The target is a DUF4176 domain-containing protein from Lactobacillales.

Target sequence: MSKILPIGSIVYLNKGNQKLMILNRGVTIHQNKQDVLFDYSAAIYPMGLNPDQLFYFNHEDVDRIVFKGYSDEEEDRFVELYLQWLEENKEKVVKGRTK

Starting nanobody, numbered sequentially like the target: QVQLVESGGGLVQAGDSLRLSCAASGRTFSLAAMAWFRQAPGKEREFVAAINGILGSTYYADSVRGRFTISKDNAKNTVNLRMNSLKSEDTAIYYCAASPFNLVGSAELLESSSYWGQGTQVTVSS

A model of the two together, with the target as the first chain:
Amino acid sequence: MSKILPIGSIVYLNKGNQKLMILNRGVTIHQNKQDVLFDYSAAIYPMGLNPDQLFYFNHEDVDRIVFKGYSDEEEDRFVELYLQWLEENKEKVVKGRTK
Amino acid sequence: QVQLVESGGGLVQAGDSLRLSCAASGRTFSLAAMAWFRQAPGKEREFVAAINGILGSTYYADSVRGRFTISKDNAKNTVNLRMNSLKSEDTAIYYCAASPFNLVGSAELLESSSYWGQGTQVTVSS
């Protein structure tokens, strides 16, 4: 299984041709009358954060990693917590789908 | 680890206002989401309010919307809950919660990922 990407990673999605910069891991939004989880939220690179133009996707939606963000022991701990929490709560978590 | 300490609880009359504070210390990844939950006697713990630590967006339970306000003071690393127009049904132990994940869109997921404070009692008499 692929490791969750650090914030600051720059990617292309399977269905897109824009570079996206990852801003968050583990984000819930309301989609189709239910609360869903995405692995990532991202902004358009290089324009940056616009709250009205955030992109939400899962690791399986990533087509190409252009740049892998900074990672240290704090990032390793964050990813460990996230993956552990996902496994412990997989019955409650409804993963979102990209449009 | 993240440590959360609530303060500001007490006994008040219906219609009064009260302000709860929660001081967070420890690792900074707890800043992604902060929230308040409450538990009334004989009931399950329920969501009250949450704030996104990055974007500042807020979410409220229907029972408190319009009466309670969650806010964050980044300089003091605290989250606050201003409670106006208190009712007897607001009587509960109020818990501060913080999550490393931005799960403010789902109270259940937020609850399952959070670190917790010890709680502060709020009692609203008629």
């Amino acid at each position: 299984m692929s490791k969750i990407l650090p914030i600051g990673s720059i990617v292309y999605l399977n269905k897109g041709n824009q570079k996206l910069m990852i801003l968050n891991r583990g984000v819930t939004i309301h989609q189709n009358k239910q609360d869903v989880l995405f692995d990532y939220s991202a902004a358009i690179y290089p324009m940056g954060l616009n709250p009205d133009q955030l992109f939400y996707f899962n690791h399986e939606d990533v087509d190409r990693i252009v740049f892998k963000g900074y990672s240290d022991e704090e990032e390793d701990r964050f990813v460990e917590l996230y993956l552990q929490w996902l496994e412990e709560n997989k019955e409650k978590v409804v993963k979102g789908r990209t449009k | 680890q993240v440590q959360l300490v609530e303060s500001g609880g007490g006994l008040v009359q219906a219609g009064d206002s009260l302000r709860l504070s929660c001081a967070a210390s420890g690792r900074t990844f707890s800043l992604a989401a902060m929230a308040w939950f409450r538990q009334a006697p004989g009931k399950e713990r329920e969501f009250v309010a949450a704030i996104n630590g990055i974007l500042g967006s807020t979410y409220y339970a229907d029972s408190v919307r319009g009466r309670f306000t969650i806010s964050k003071d980044n300089a003091k690393n605290t989250v606050n809950l201003r409670m106006n127009s208190l009712k007897s049904e607001d009587t509960a132990i109020y818990y501060c919660a913080a999550s490393p994940f931005n799960l403010v869109g789902s109270a259940e997921l937020l609850e399952s990922s959070s670190y917790w404070g010890q709680g502060t009692q709020v009692t609203v008499s008629s």

Every structure and binding outcome here is a computed prediction rather than a measurement.

How does the nanobody's N102->D variant stack up against the starting design on predicted binding?

Result: Ahead of it. This CDR3 residue keeps its backbone-to-backbone hydrogen bonds with target G26 and T28, adds packing against V27 and gains another backbone hydrogen bond to T28. The shape barely changes, so aspartate's negative charge may be what helps. This variant becomes the working design.

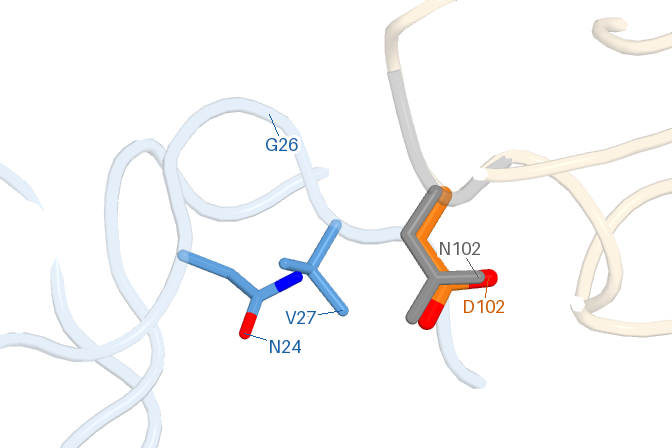
N102->D beside target N24, G26 and V27, with the old side chain gray, the new one orange and target residues blue. In every panel, a dashed line is a polar contact in that particular model; the text goes by what most predictions agree on, which may be fewer bonds.

In which direction does G105->A push predicted binding?

Result: Upward. The backbone hydrogen bond from this CDR3 position to target T28 remains, and the new methyl group rests against T28 and I29, probably covering surface that glycine leaves bare. Binder F29 also picks up target F78. A105 joins D102 in the working design.

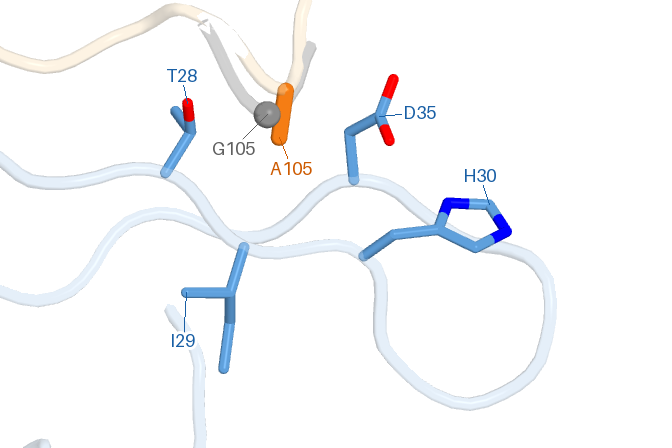
G105->A with target T28, I29, H30 and D35.

Does the L103->F variant show enhanced predicted affinity over the working design?

Result: No, greatly diminished. In CDR3, phenylalanine keeps leucine's contacts with target T28 and W85 and also reaches G26 and L37. However, binder F29 leaves target F78, and binder L55 leaves target L49 and P51. The larger ring may unseat the neighboring loops.

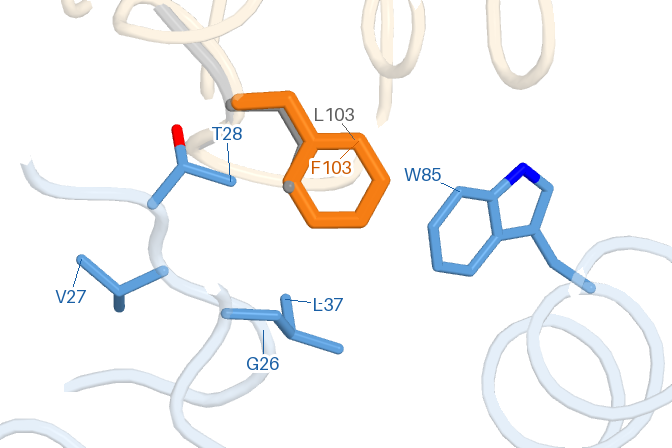
L103->F among target G26, T28, L37 and W85.

How does D102->H + S112->H compare with the working design on predicted binding?

Result: Far behind it. Previously, binder D102 pairs with the target's G26–T28 backbone and binder S112, also in CDR3, hydrogen-bonds to target W85. With both histidines, no reliable complex emerges, and their effects cannot be separated.

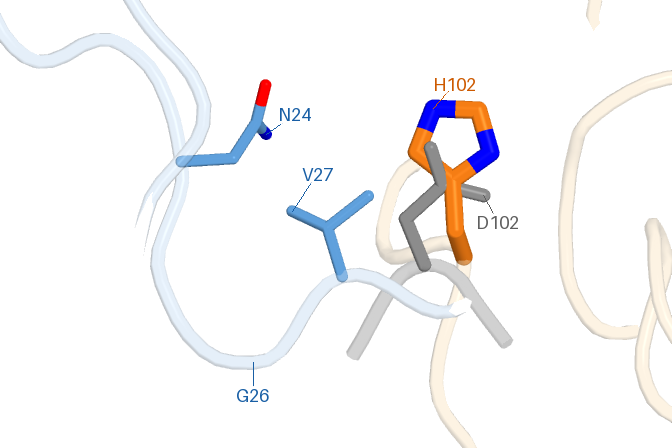
D102->H near target N24, G26 and V27.

Which way does S106->R move predicted binding?

Result: Sharply downward. The small CDR3 serine sits against target T28 and D35. Arginine might seem a natural partner for D35, yet the variant has no dependable placement on the target. Its length may be hard to accommodate.

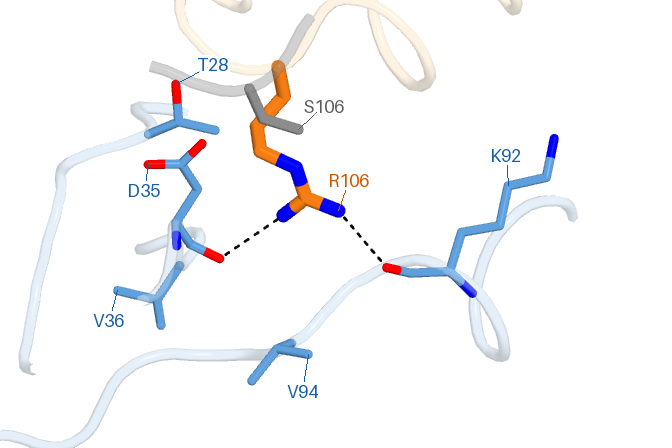
S106->R with target T28, D35 and K92.

Is affinity expected to be enhanced in the L109->P variant?

Result: No, severely diminished. This CDR3 leucine lies against target W85 and V93, whereas the proline variant yields no convincing complex. Proline probably sacrifices hydrophobic reach while also constraining the loop's backbone.

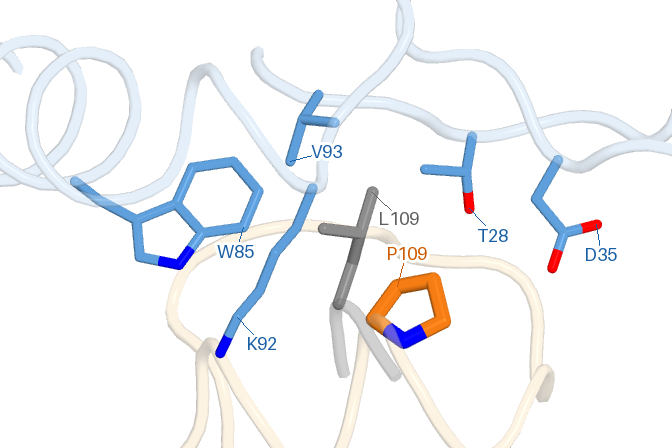
L109->P near target W85, K92 and V93.

How does the V104->I variant stack up against the working design on modelled binding?

Result: Roughly level. Both side chains only graze target T28, so the extra carbon seems to offer little at this CDR3 position. Binder F29 and E108 lose packing on target F78 and K92, respectively, without evident cost. The working design keeps V104.

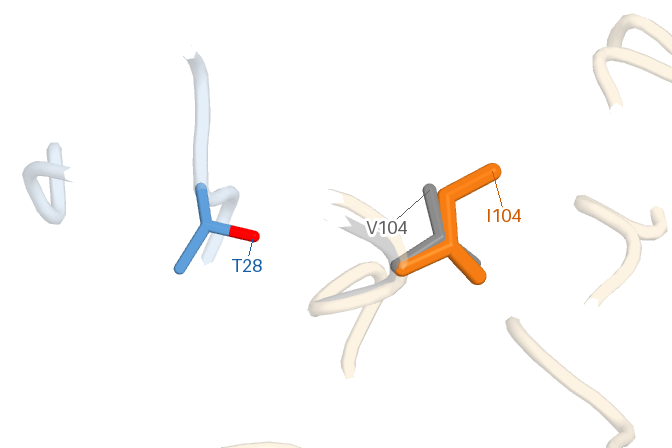
V104->I beside target T28.

In which direction does D102->A push predicted binding?

Result: Steeply downward, with no trustworthy binding arrangement. Binder D102 hydrogen-bonds to target G26 and T28 through its backbone, which alanine also has. This suggests that the aspartate side chain matters, perhaps by holding the loop in shape.

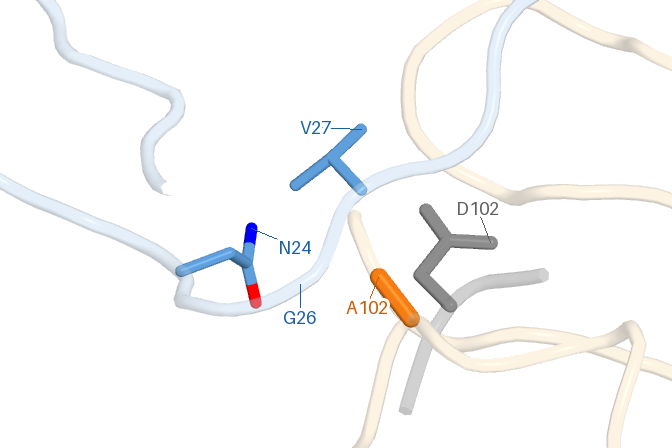
D102->A near target N24, G26 and V27.

Does P100->L + S113->V give enhanced predicted affinity over the working design?

Result: No, much diminished. In the working design's CDR3, P100 brushes target F78 and S113 rests on target W85. The variant cannot be placed reliably. Lost proline rigidity or crowding at W85 could be responsible, but neither substitution is tested alone.

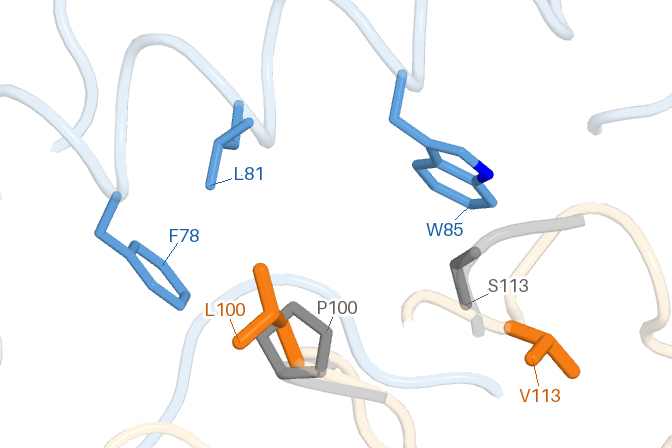
P100->L + S113->V laid onto the earlier design's pose, with target F78, L81 and W85.

Where does the D102->N variant stand against the working design on predicted binding?

Result: Well behind it. Restoring asparagine, now alongside binder A105, preserves the backbone bonds to target G26 and T28 and the packing on V27. Local contacts therefore do not explain the drop, which points again to charge. Farther away, binder E108 loses its salt bridge with target K92, and binder F29 loses target F78.

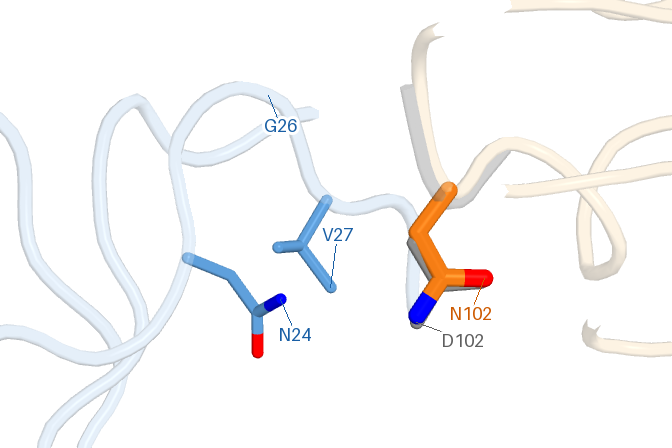
D102->N with target N24, G26 and V27.

Which way does S106->R + E108->D shift computed binding?

Result: Far downward. This time binder R106 has a modelled position, touching target T28 and D35 and hydrogen-bonding to the backbones of D35 and K92. Its CDR3 neighbor D108, shorter than glutamate, gives up the salt bridge and scarcely reaches target K92. Since S106->R also fares badly alone, the lost bridge need not be the cause.

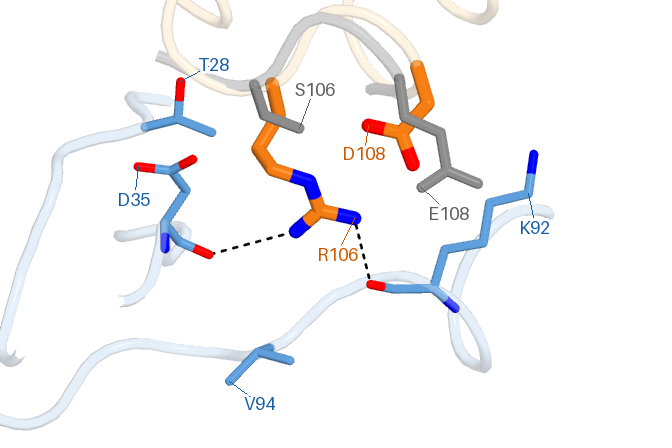
S106->R + E108->D with target T28, D35, K92 and V94.

Does the I54->T + D102->F variant show enhanced predicted affinity?

Result: No, strongly diminished, and no credible complex forms in the prediction. Binder I54, in CDR2, only skims target N24, while binder D102 lies along target G26–T28. The other replacements of D102 make phenylalanine the likelier cause, though threonine may contribute.

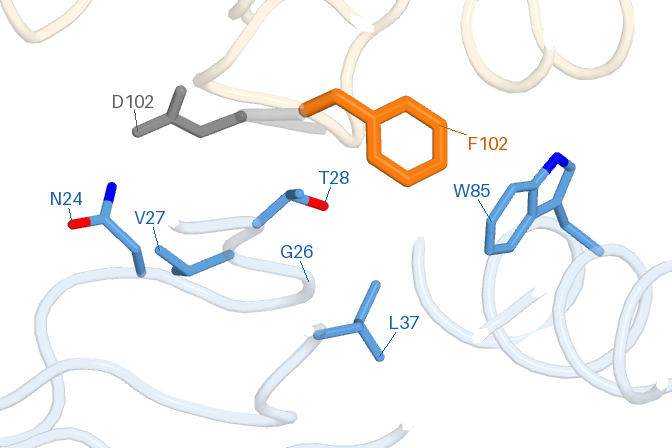
D102->F near target G26, V27, T28, L37 and W85.

How does the A105->H variant stack up against the working design on predicted binding?

Result: About level. Histidine retains alanine's backbone bond to target T28 and its packing on T28 and I29. Binder S112 gains a hydrogen bond to target N89, while binder L55 and S106 lose target P51 and D35, respectively. There appears to be room for a ring but no net benefit, and A105 stays.

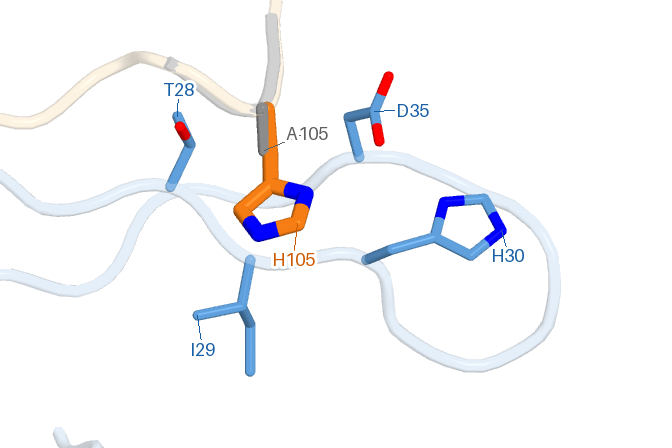
A105->H with target T28, I29, H30 and D35.

In which direction does V104->Q push modelled binding?

Result: Strongly downward. Like valine, glutamine makes only glancing contact with target T28, which leaves the drop unexplained locally. The salt bridge from binder E108 to target K92 disappears. Given that isoleucine is tolerated, a branched hydrophobic residue may support the loop itself.

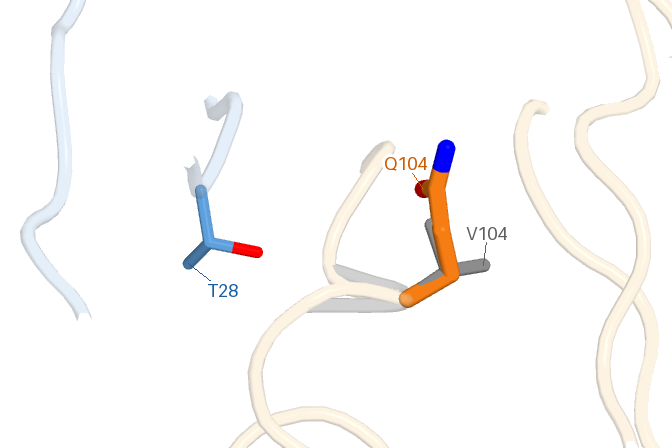
V104->Q beside target T28.

Is the D102->V variant predicted to have enhanced affinity?

Result: No, greatly diminished. Binder D102's pairing with target G26 and T28 gives way to an uncertain placement of the whole nanobody. A hydrophobic side chain appears to be no substitute for the carboxylate, despite target V27 lying alongside.

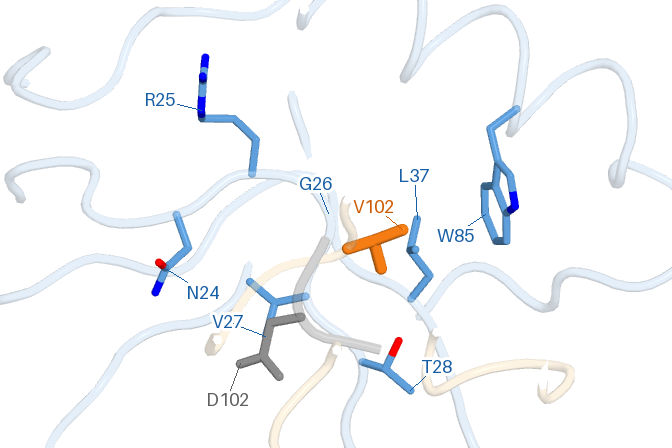
D102->V near target R25, G26, V27 and T28.

How does F101->V measure up to the working design on predicted binding?

Result: Behind it. The CDR3 phenylalanine nestles among target F78, L81, Y82 and W85. Valine keeps Y82 and W85 but trades the other two for G26 and L37. The nanobody shifts, bringing its V2 and P100 onto target L81 and pulling its L55 off target L49 and P51. Valine is probably too small to fill this aromatic site.

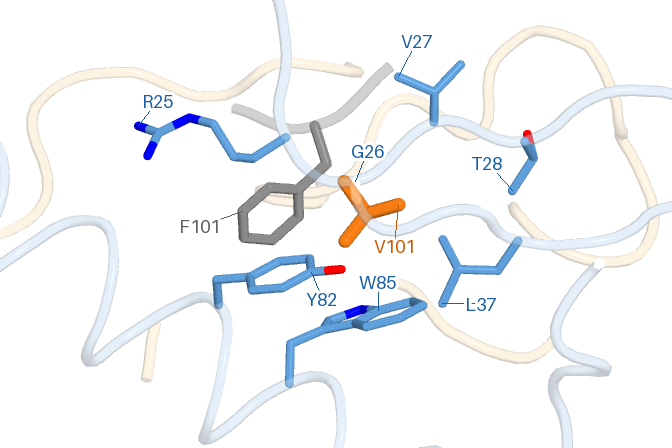
F101->V with target G26, L37, Y82 and W85.

In which direction does F101->Y + S106->R push predicted binding?

Result: Steeply downward, with no dependable complex. Tyrosine adds a hydroxyl to the ring that sits among target F78, L81, Y82 and W85, while arginine replaces the serine against target T28 and D35. S106->R is already damaging alone, so tyrosine's own effect remains unknown.

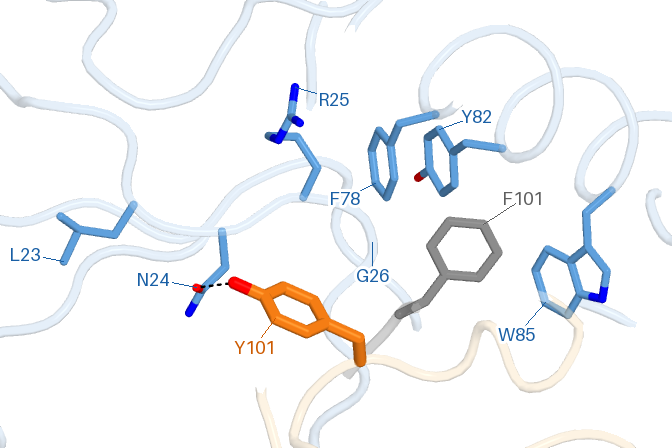
F101->Y near target G26, F78, Y82 and W85.

Does the F29->S + I54->L variant show enhanced predicted affinity over the working design?

Result: Yes, enhanced. In CDR1, serine gives up phenylalanine's packing on target F78 and just brushes E74. In CDR2, leucine settles against target L49, where isoleucine only skimmed N24. This hydrophobic contact plausibly helps, but neither substitution is isolated. The gain comes even though binder R27 approaches the like-charged target R77 and binder E108 loses its salt bridge to target K92. Both substitutions are kept.

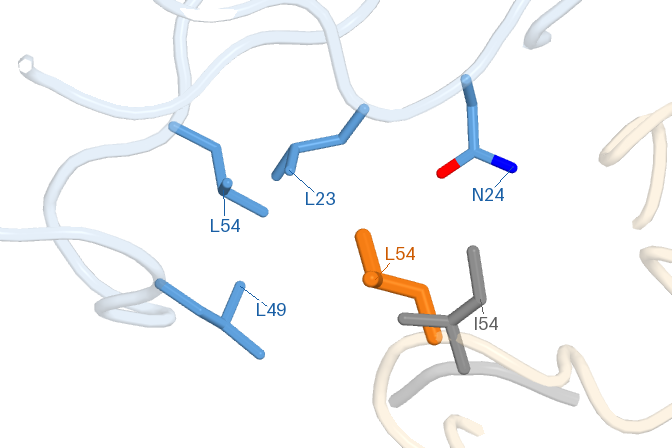
I54->L with target L23, N24, L49 and L54.

The best design overall carries F29->S + I54->L + N102->D + G105->A. It has a confidently modelled interface and is predicted to bind far better than the starting nanobody.

Final sequence: QVQLVESGGGLVQAGDSLRLSCAASGRTSSLAAMAWFRQAPGKEREFVAAINGLLGSTYYADSVRGRFTISKDNAKNTVNLRMNSLKSEDTAIYYCAASPFDLVASAELLESSSYWGQGTQVTVSS

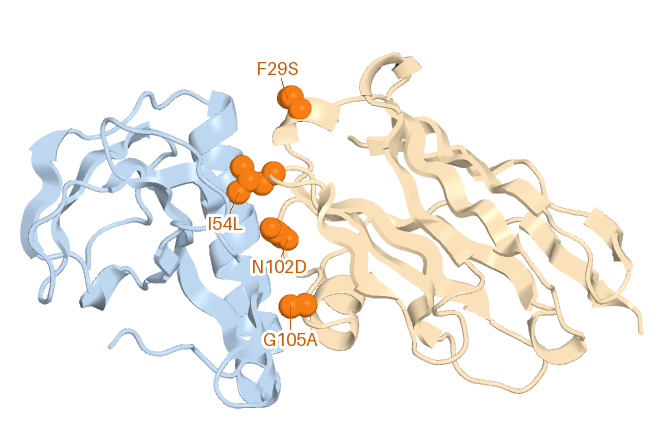
The final complex, with the target pale blue, the binder pale orange and side chains that differ from the start as orange spheres.

The predictions favor a CDR3 that pairs with the target's G26–T28 backbone while covering the helical face around W85. Along that backbone, they prefer aspartate at binder 102, leucine at 103, valine or isoleucine at 104, alanine or histidine over glycine at 105, and serine at 106. On the helical face, binder F101 supplies a ring for target F78, L81, Y82 and W85, while binder L109, S112 and S113 also meet W85. In CDR2, leucines at 54 and 55 cover target L49. Neither an aromatic residue at binder 29 nor the salt bridge to target K92 appears essential.

The predictions argue against replacing binder D102, shrinking F101 to valine, or introducing phenylalanine at 103, glutamine at 104, arginine at 106 or proline at 109. They favor modest additions of packing that leave CDR3 seated over bulky side chains that merely reach more of the target.